Biochemist: The target is a Bacteroidota protein annotated as a histidine kinase, possibly just one domain of it. The binder is a 71-residue minibinder.

Target: MPLYHIGCSGYHYRHWRGRFYPEKLPMRRWFEFYAQHFRTLELNVTFYRFPQLSFLQNWYQISPADFVFAVKAPRLITHYKQFNEVGALLTDFYGTVQDGLQEKLGPVLFQLPPRTVYTPERLARILQALNPSFTNVLEFRHPSWWQEDVYAALRARGVVFCGQSHPELPNALVTTAPTLYYRFHGVPLLYHSPYDEDFLQGIKAAADAAPGTEQAFLYFNNDIDASAIHNARQMQQLVDQRSP

Starting binder: GFDLEKELEDVFEEAYEEFPNSSEETKYEVFVIAFEQGIILPADDSGGNEETYDKMKEVFDKVFKEFIKKR

Predicted starting complex, target first:
Amino acid sequence: MPLYHIGCSGYHYRHWRGRFYPEKLPMRRWFEFYAQHFRTLELNVTFYRFPQLSFLQNWYQISPADFVFAVKAPRLITHYKQFNEVGALLTDFYGTVQDGLQEKLGPVLFQLPPRTVYTPERLARILQALNPSFTNVLEFRHPSWWQEDVYAALRARGVVFCGQSHPELPNALVTTAPTLYYRFHGVPLLYHSPYDEDFLQGIKAAADAAPGTEQAFLYFNNDIDASAIHNARQMQQLVDQRSP
Amino acid sequence: GFDLEKELEDVFEEAYEEFPNSSEETKYEVFVIAFEQGIILPADDSGGNEETYDKMKEVFDKVFKEFIKKR
């Protein structure tokens, strides 16, 4: 059975005030509060803005010693440039997150756009750009990437195929590395819908049964109604139960 | 310099690509989140300035209405 890391995608949500965050808790204390309830976070602000060392250092200092950060790569790399001539950008990105988060740095997530179709040449370009010293995760948003040629290529490089629950994509857990990574985006209503326990238990069972798996990172992105908080806690309770 | 309207349009376009057929209310909710995560400063210092947030949110609401009208 893998070591589970269960948390949310992002934490800085104004609509969680009065639902997760105490009504009068100042926003600058929200991360500290989040870190009292979870031991991992997928940083998603880094998708919109290139990471700043000082912010990463602050998150490092505030978080508990055993806290782990997944970091979403900037949209500049994945969406704007689509991995064309990104060597300098990737060097800066990897270096900044490593310097800021140090031993608390976990997987690095690269999400591709929904219109990006699989080709062998495109996958080769992506894989050549990634730094193998990091735990790299690829999240695809086009159905063409769910095929054995893709899985084999990722396995050969130790790159994680991101599983996900999304209304328009396959939801199977795919094993390509000792690390599993799964994102819960909300189905049928994207970013809204809560998950029932049967679905969560199905994902847990698949992760427990995956041979050679050492760690599983599970992030809830169904944040609009704060369902992510409830579902993450529910998943943690399932994981904390003993399994044969 | 920083151009708030341009940043909002870019963020809206990326979010719109995920679910173009959703209701306007759902788009508004998702776009608010994208605005708050991508443009309102994450974490520790600028997200707590309510005057700055209110001014940027007024621009957000204007750009949102124009963005949706064109679609």

What is the site like?

Structural biologist: It is a surface of loops and helices, rich in arginines and aromatic rings. Binder helix 2 lies along target Y13, Y48, Y191 and I224, while helices 1 and 3 offer glutamates to target R75, R141 and R14. Every structure and outcome here is a computed prediction, not a measurement.

Biochemist: Each step is compared with the parent, the best design so far. What does E18W do?

Structural biologist: It is predicted to bind more weakly. E18, on helix 1, forms a salt bridge with target R141, and with tryptophan there the binder cannot be placed reliably. Lost charge or added bulk could be responsible.

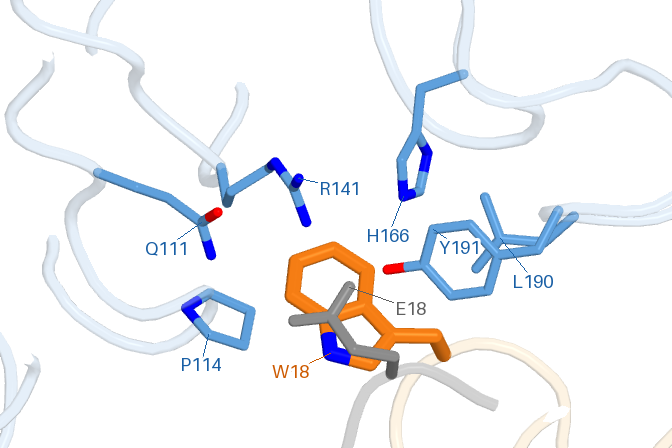
E18W near target P114, R141 and Y191, with the old side chain gray, the new one orange and target residues blue. Dashes in these pictures mark polar contacts in a single prediction; the text counts only contacts that most of the models share.

Biochemist: And E18S/I40Q?

Structural biologist: Computed binding is about level, and a tie leaves the parent in place. Serine gives up the salt bridge and only grazes target P114 and E168. Glutamine reaches target V45, where I40 had no stable contact, and the binder shifts. The bridge may be dispensable.

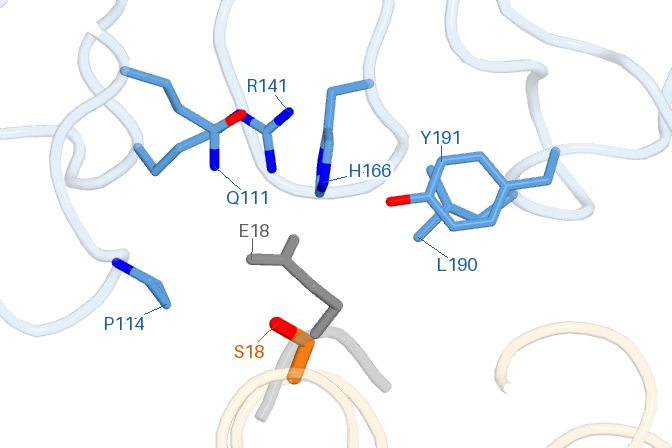
E18S beside target Q111, P114 and R141.

Biochemist: What about E14Q/Y53T?

Structural biologist: The pair is predicted to be damaging. It removes the charge pairing E14 with target R75 and the ring that Y53 rests against target R14. No dependable binding mode emerges, and neither substitution can be blamed alone.

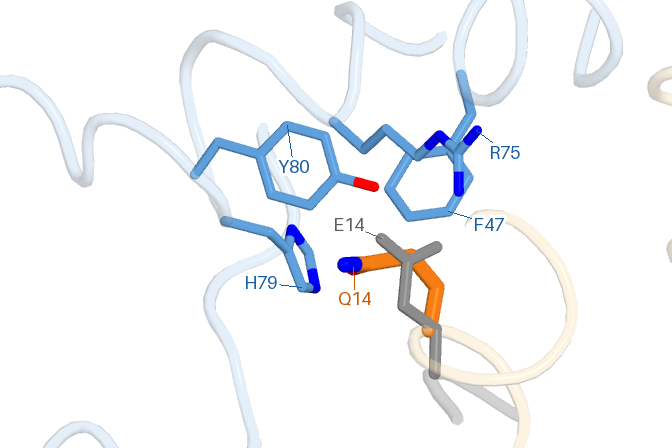
E14Q with target F47, R75, H79 and Y80.

Biochemist: And E50Q/Y53D, both on helix 3?

Structural biologist: Computed binding goes down, and the binder's position is again uncertain. In the parent, target R14 has a salt bridge from E50 and packing from Y53. This step and the previous one both remove the tyrosine, suggesting that its ring matters.

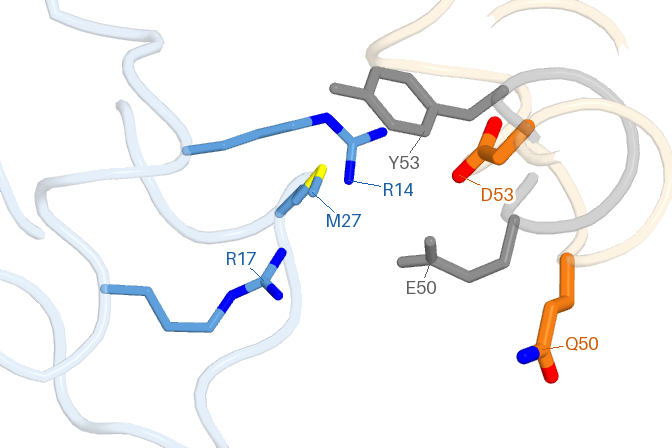
E50Q/Y53D laid onto the parent's pose, near target R14, R17 and M27.

Biochemist: How does I33K fare?

Structural biologist: It is predicted to bind far more tightly and becomes the parent. On helix 2, I33 lay against target Y13, H15 and I224. Lysine keeps the I224 contact, lies along target Y191, hydrogen-bonds to target N221 and forms a salt bridge with target D223. Its long chain apparently supplies packing while its charged tip reaches polar partners that isoleucine cannot satisfy.

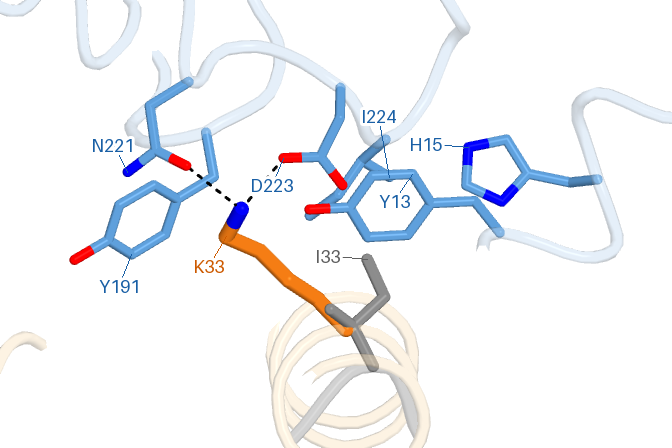
I33K among target Y191, N221, D223 and I224.

Biochemist: What comes of G38I/D45F?

Structural biologist: It is predicted to be tolerated, without a gain, so it is not kept. G38 only skimmed the target, whereas isoleucine meets target Y48 and its backbone hydrogen-bonds to target R49. Phenylalanine keeps aspartate's contact with target F55 and adds N58. Helix 1 loses some contacts, perhaps offsetting these.

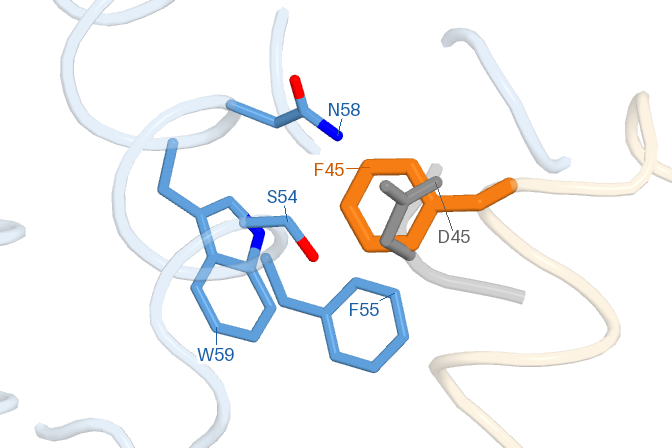
D45F near target F55, N58 and W59.

Biochemist: And E17A/K33M?

Structural biologist: Computed binding drops sharply. Position 17 has no lasting contact either way. Methionine still fits against target D223 and I224, but loses the salt bridge and the hydrogen bond to target N221. That points to lysine's charged tip, although the pair does not isolate it.

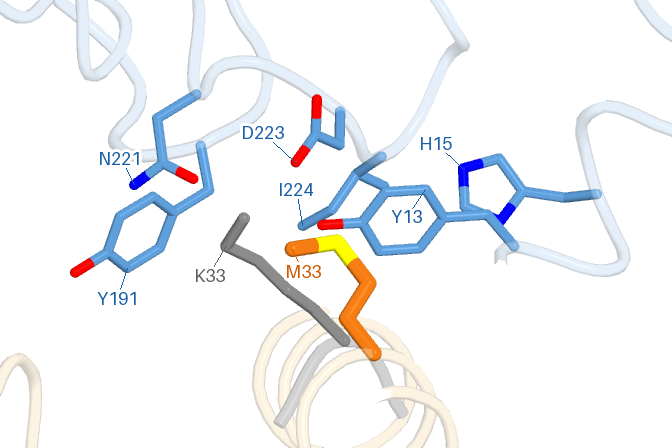
K33M with target Y13, N221, D223 and I224.

Biochemist: What about D44I/D45L?

Structural biologist: It is predicted to stabilize the complex greatly, and both substitutions carry forward. D44 had no steady partner, while isoleucine nestles against target H12, M27 and R28. Leucine extends position 45 from target F55 to W59. Hydrophobic side chains plausibly suit this end of helix 2 better than aspartates, which are costly to bury, though the credit cannot be divided.

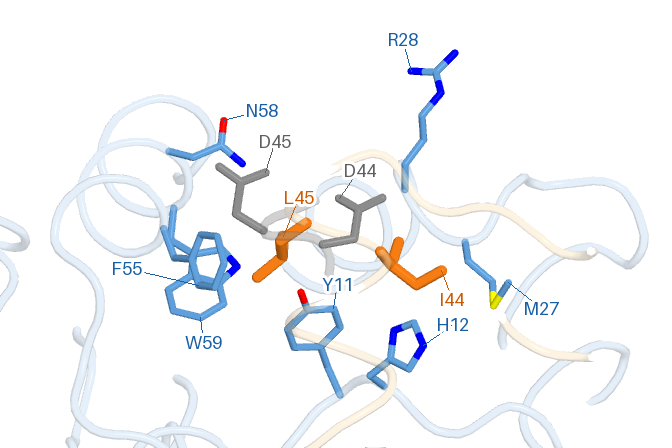
D44I/D45L among target H12, M27, R28, F55 and W59.

Biochemist: What does E18H do?

Structural biologist: Predicted binding hardly moves, so the parent stays. Histidine trades the salt bridge with target R141 for packing against target P114. Tryptophan's trouble therefore looks more like size than lost charge.

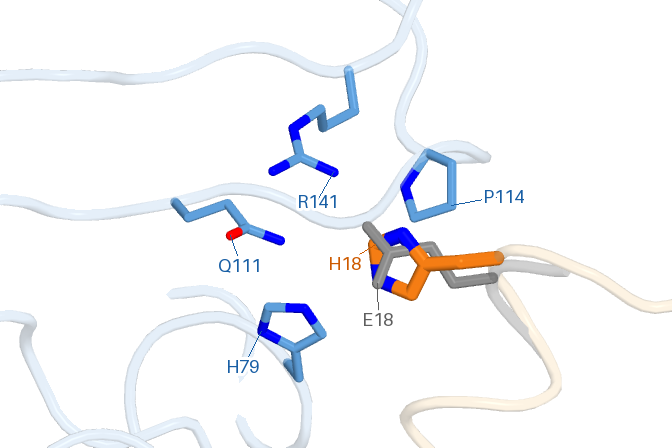
E18H near target H79, Q111, P114 and R141.

Biochemist: And E14F/E50M?

Structural biologist: It ties with the parent by the score. Phenylalanine retains packing against target F47, R75 and H79 and adds Y80. Methionine lies against target R14 and R17 in place of glutamate's salt bridges. Neither charge seems essential when packing replaces it.

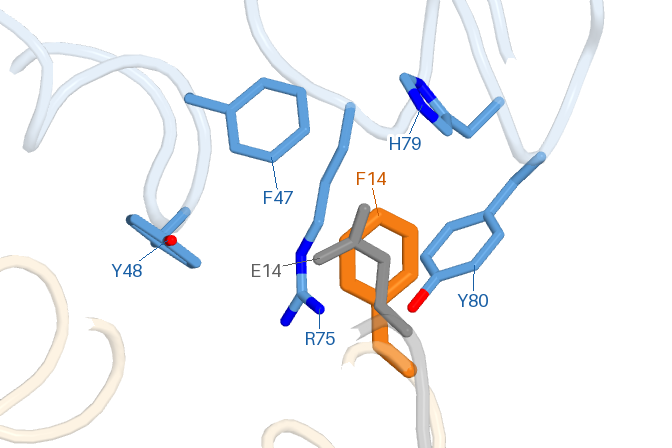
E14F among target F47, R75, H79 and Y80.

Biochemist: How about F2W/E29T?

Structural biologist: The pair is predicted to be neutral. F2 had no firm contact in this parent, and tryptophan merely brushes target R49. Threonine loses the hydrogen bond to target H192 but sits against it, alongside target Y191 and I224.

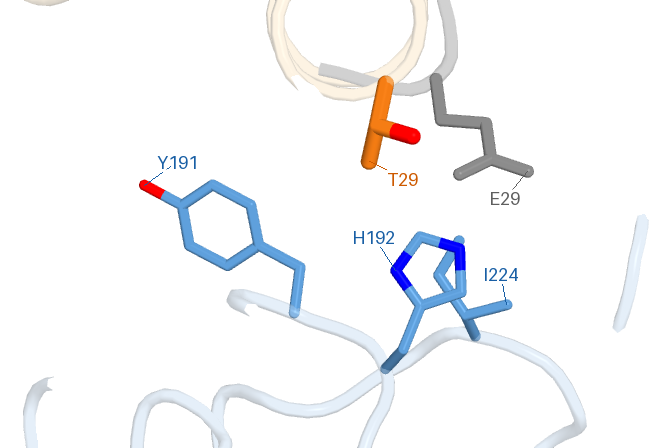
E29T beside target Y191, H192 and I224.

Biochemist: And E29N alone?

Structural biologist: Computed binding is essentially unchanged. Asparagine keeps touching target I224 without the hydrogen bond to target H192, so that bond appears to contribute little.

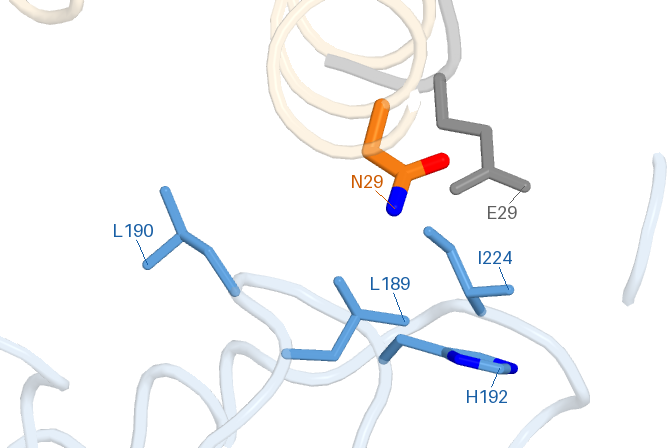
E29N near target L190, H192 and I224.

Biochemist: What happens with E36S/I44E?

Structural biologist: It is predicted to destabilize the complex severely. E36 lay against target Y13 and R14 and hydrogen-bonded to the R14 backbone; serine instead bonds to the backbone of target H12. Glutamate at 44 keeps target M27 but loses H12 and R28. Both positions shed packing, and either could drive the loss.

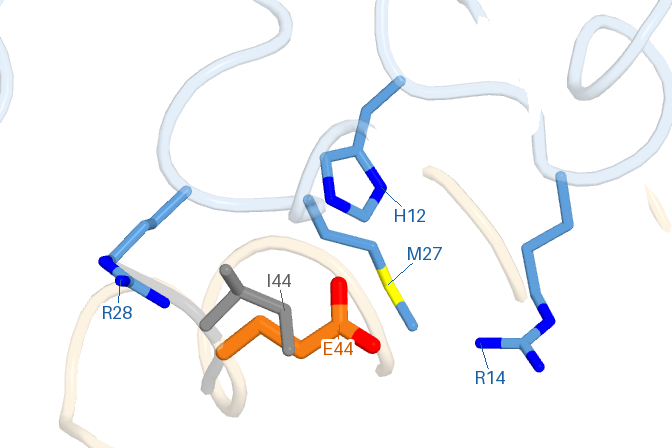
I44E with target H12, R14, M27 and R28.

Biochemist: And E14T/T26H?

Structural biologist: This is predicted to be advantageous and becomes the parent. Threonine at 14 stays against target F47, gives up H79 and hydrogen-bonds to target R75. T26 had no regular partner, but histidine reaches target L189 and L190 and bonds to the L190 backbone. Engaging that loop is a plausible reason, though neither substitution appears alone.

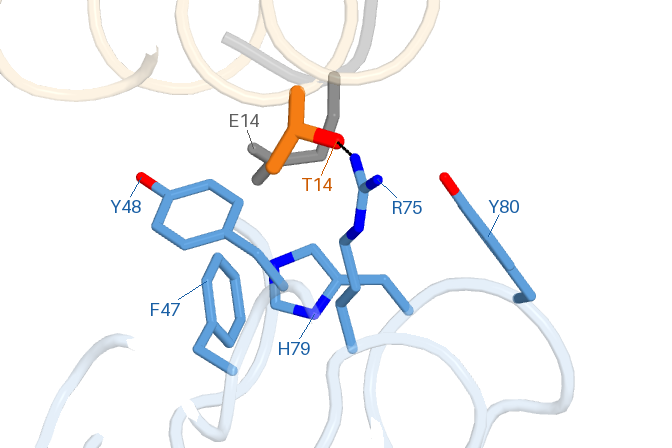
E14T near target F47, R75 and H79.

Biochemist: What about Y53W?

Structural biologist: It is predicted to bind about as tightly, so tyrosine stays. Tryptophan preserves the packing against target R14 and adds M27, consistent with either aromatic ring supporting the arginine.

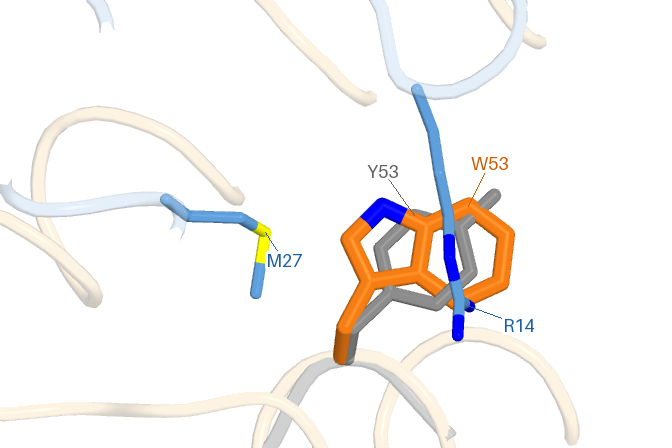
Y53W beside target R14 and M27.

Biochemist: And E18A/E29Q?

Structural biologist: The score puts it level with the parent. Alanine gives up hydrogen bonds to target H79 and Q111 and the bridge to R141, and scarcely reaches target P114. Glutamine maintains the contact with target I224. Even a well-connected glutamate may add little, perhaps because water competes for the same groups.

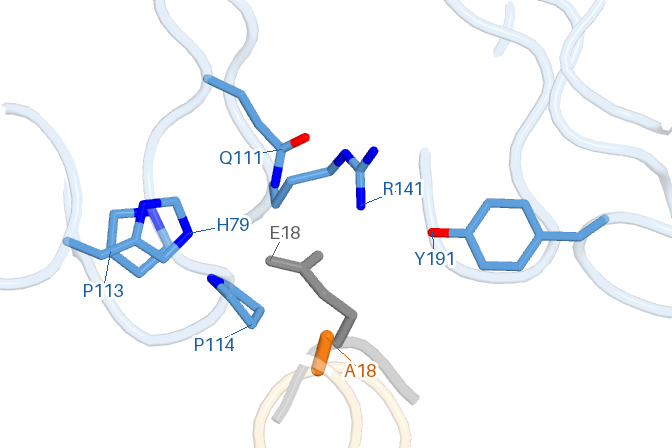
E18A among target H79, Q111, P114 and R141.

Biochemist: How does G38Y/I40T do?

Structural biologist: It is inferior by the score. Tyrosine adds packing against target Y48 and R49, plus a further hydrogen bond to R49. Threonine meets target Y11, H12 and V45, where I40 only grazed H12. However, binder K33 and Q37 lose hydrogen bonds to target Y13 and H12, respectively, and binder E7 loses its bridge to target R49. The new contacts may come at the expense of better ones.

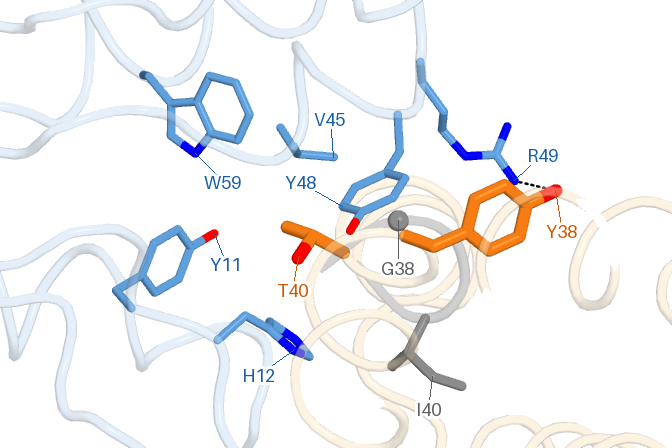
G38Y/I40T with target Y11, H12, V45, Y48 and R49.

Biochemist: And E29D/L41I?

Structural biologist: Computed binding holds steady, and the parent remains. Aspartate still touches target I224. Isoleucine keeps leucine's contacts with target H12 and V45 but loses Y11. Both substitutions preserve the side chain's character.

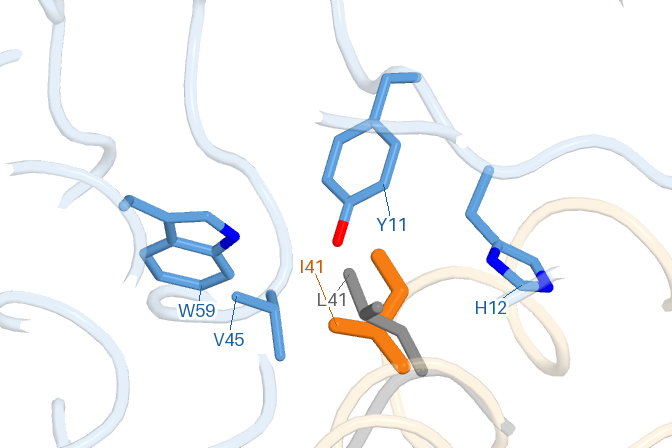
L41I near target Y11, H12 and V45.

Biochemist: Which design comes out best overall?

Structural biologist: The one carrying E14T/T26H/I33K/D44I/D45L. It is predicted to bind far more tightly than the start, with a confidently modelled interface.

Final binder: GFDLEKELEDVFETAYEEFPNSSEEHKYEVFVKAFEQGIILPAILSGGNEETYDKMKEVFDKVFKEFIKKR

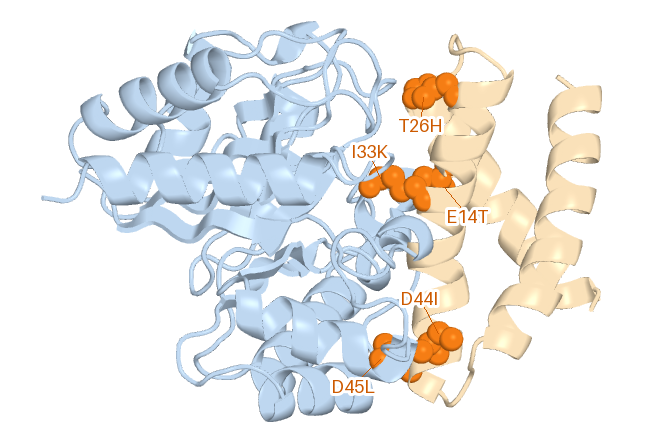
The whole final complex, with the target pale blue, the binder pale orange and side chains that differ from the start as orange spheres.

Biochemist: So what does this target want from a binder?

Structural biologist: The predictions favor an interface carried by helix 2. The clearest preference is lysine at 33, reaching target D223 and N221. They also favor isoleucine and leucine together at 44 and 45, against target M27, F55 and W59, and histidine at 26 by target L190, paired with threonine at 14. Paired substitutions suggest, less directly, keeping glutamate at 36 and an aromatic ring at 53, both beside target R14.

Binder position 29 accepts varied polar side chains, and 18 accepts small or medium ones. The predictions argue against tryptophan at 18, a purely hydrophobic side chain at 33, an acid at 44, small polar residues at 53 and the G38Y/I40T combination, whose added contacts come with weaker computed binding.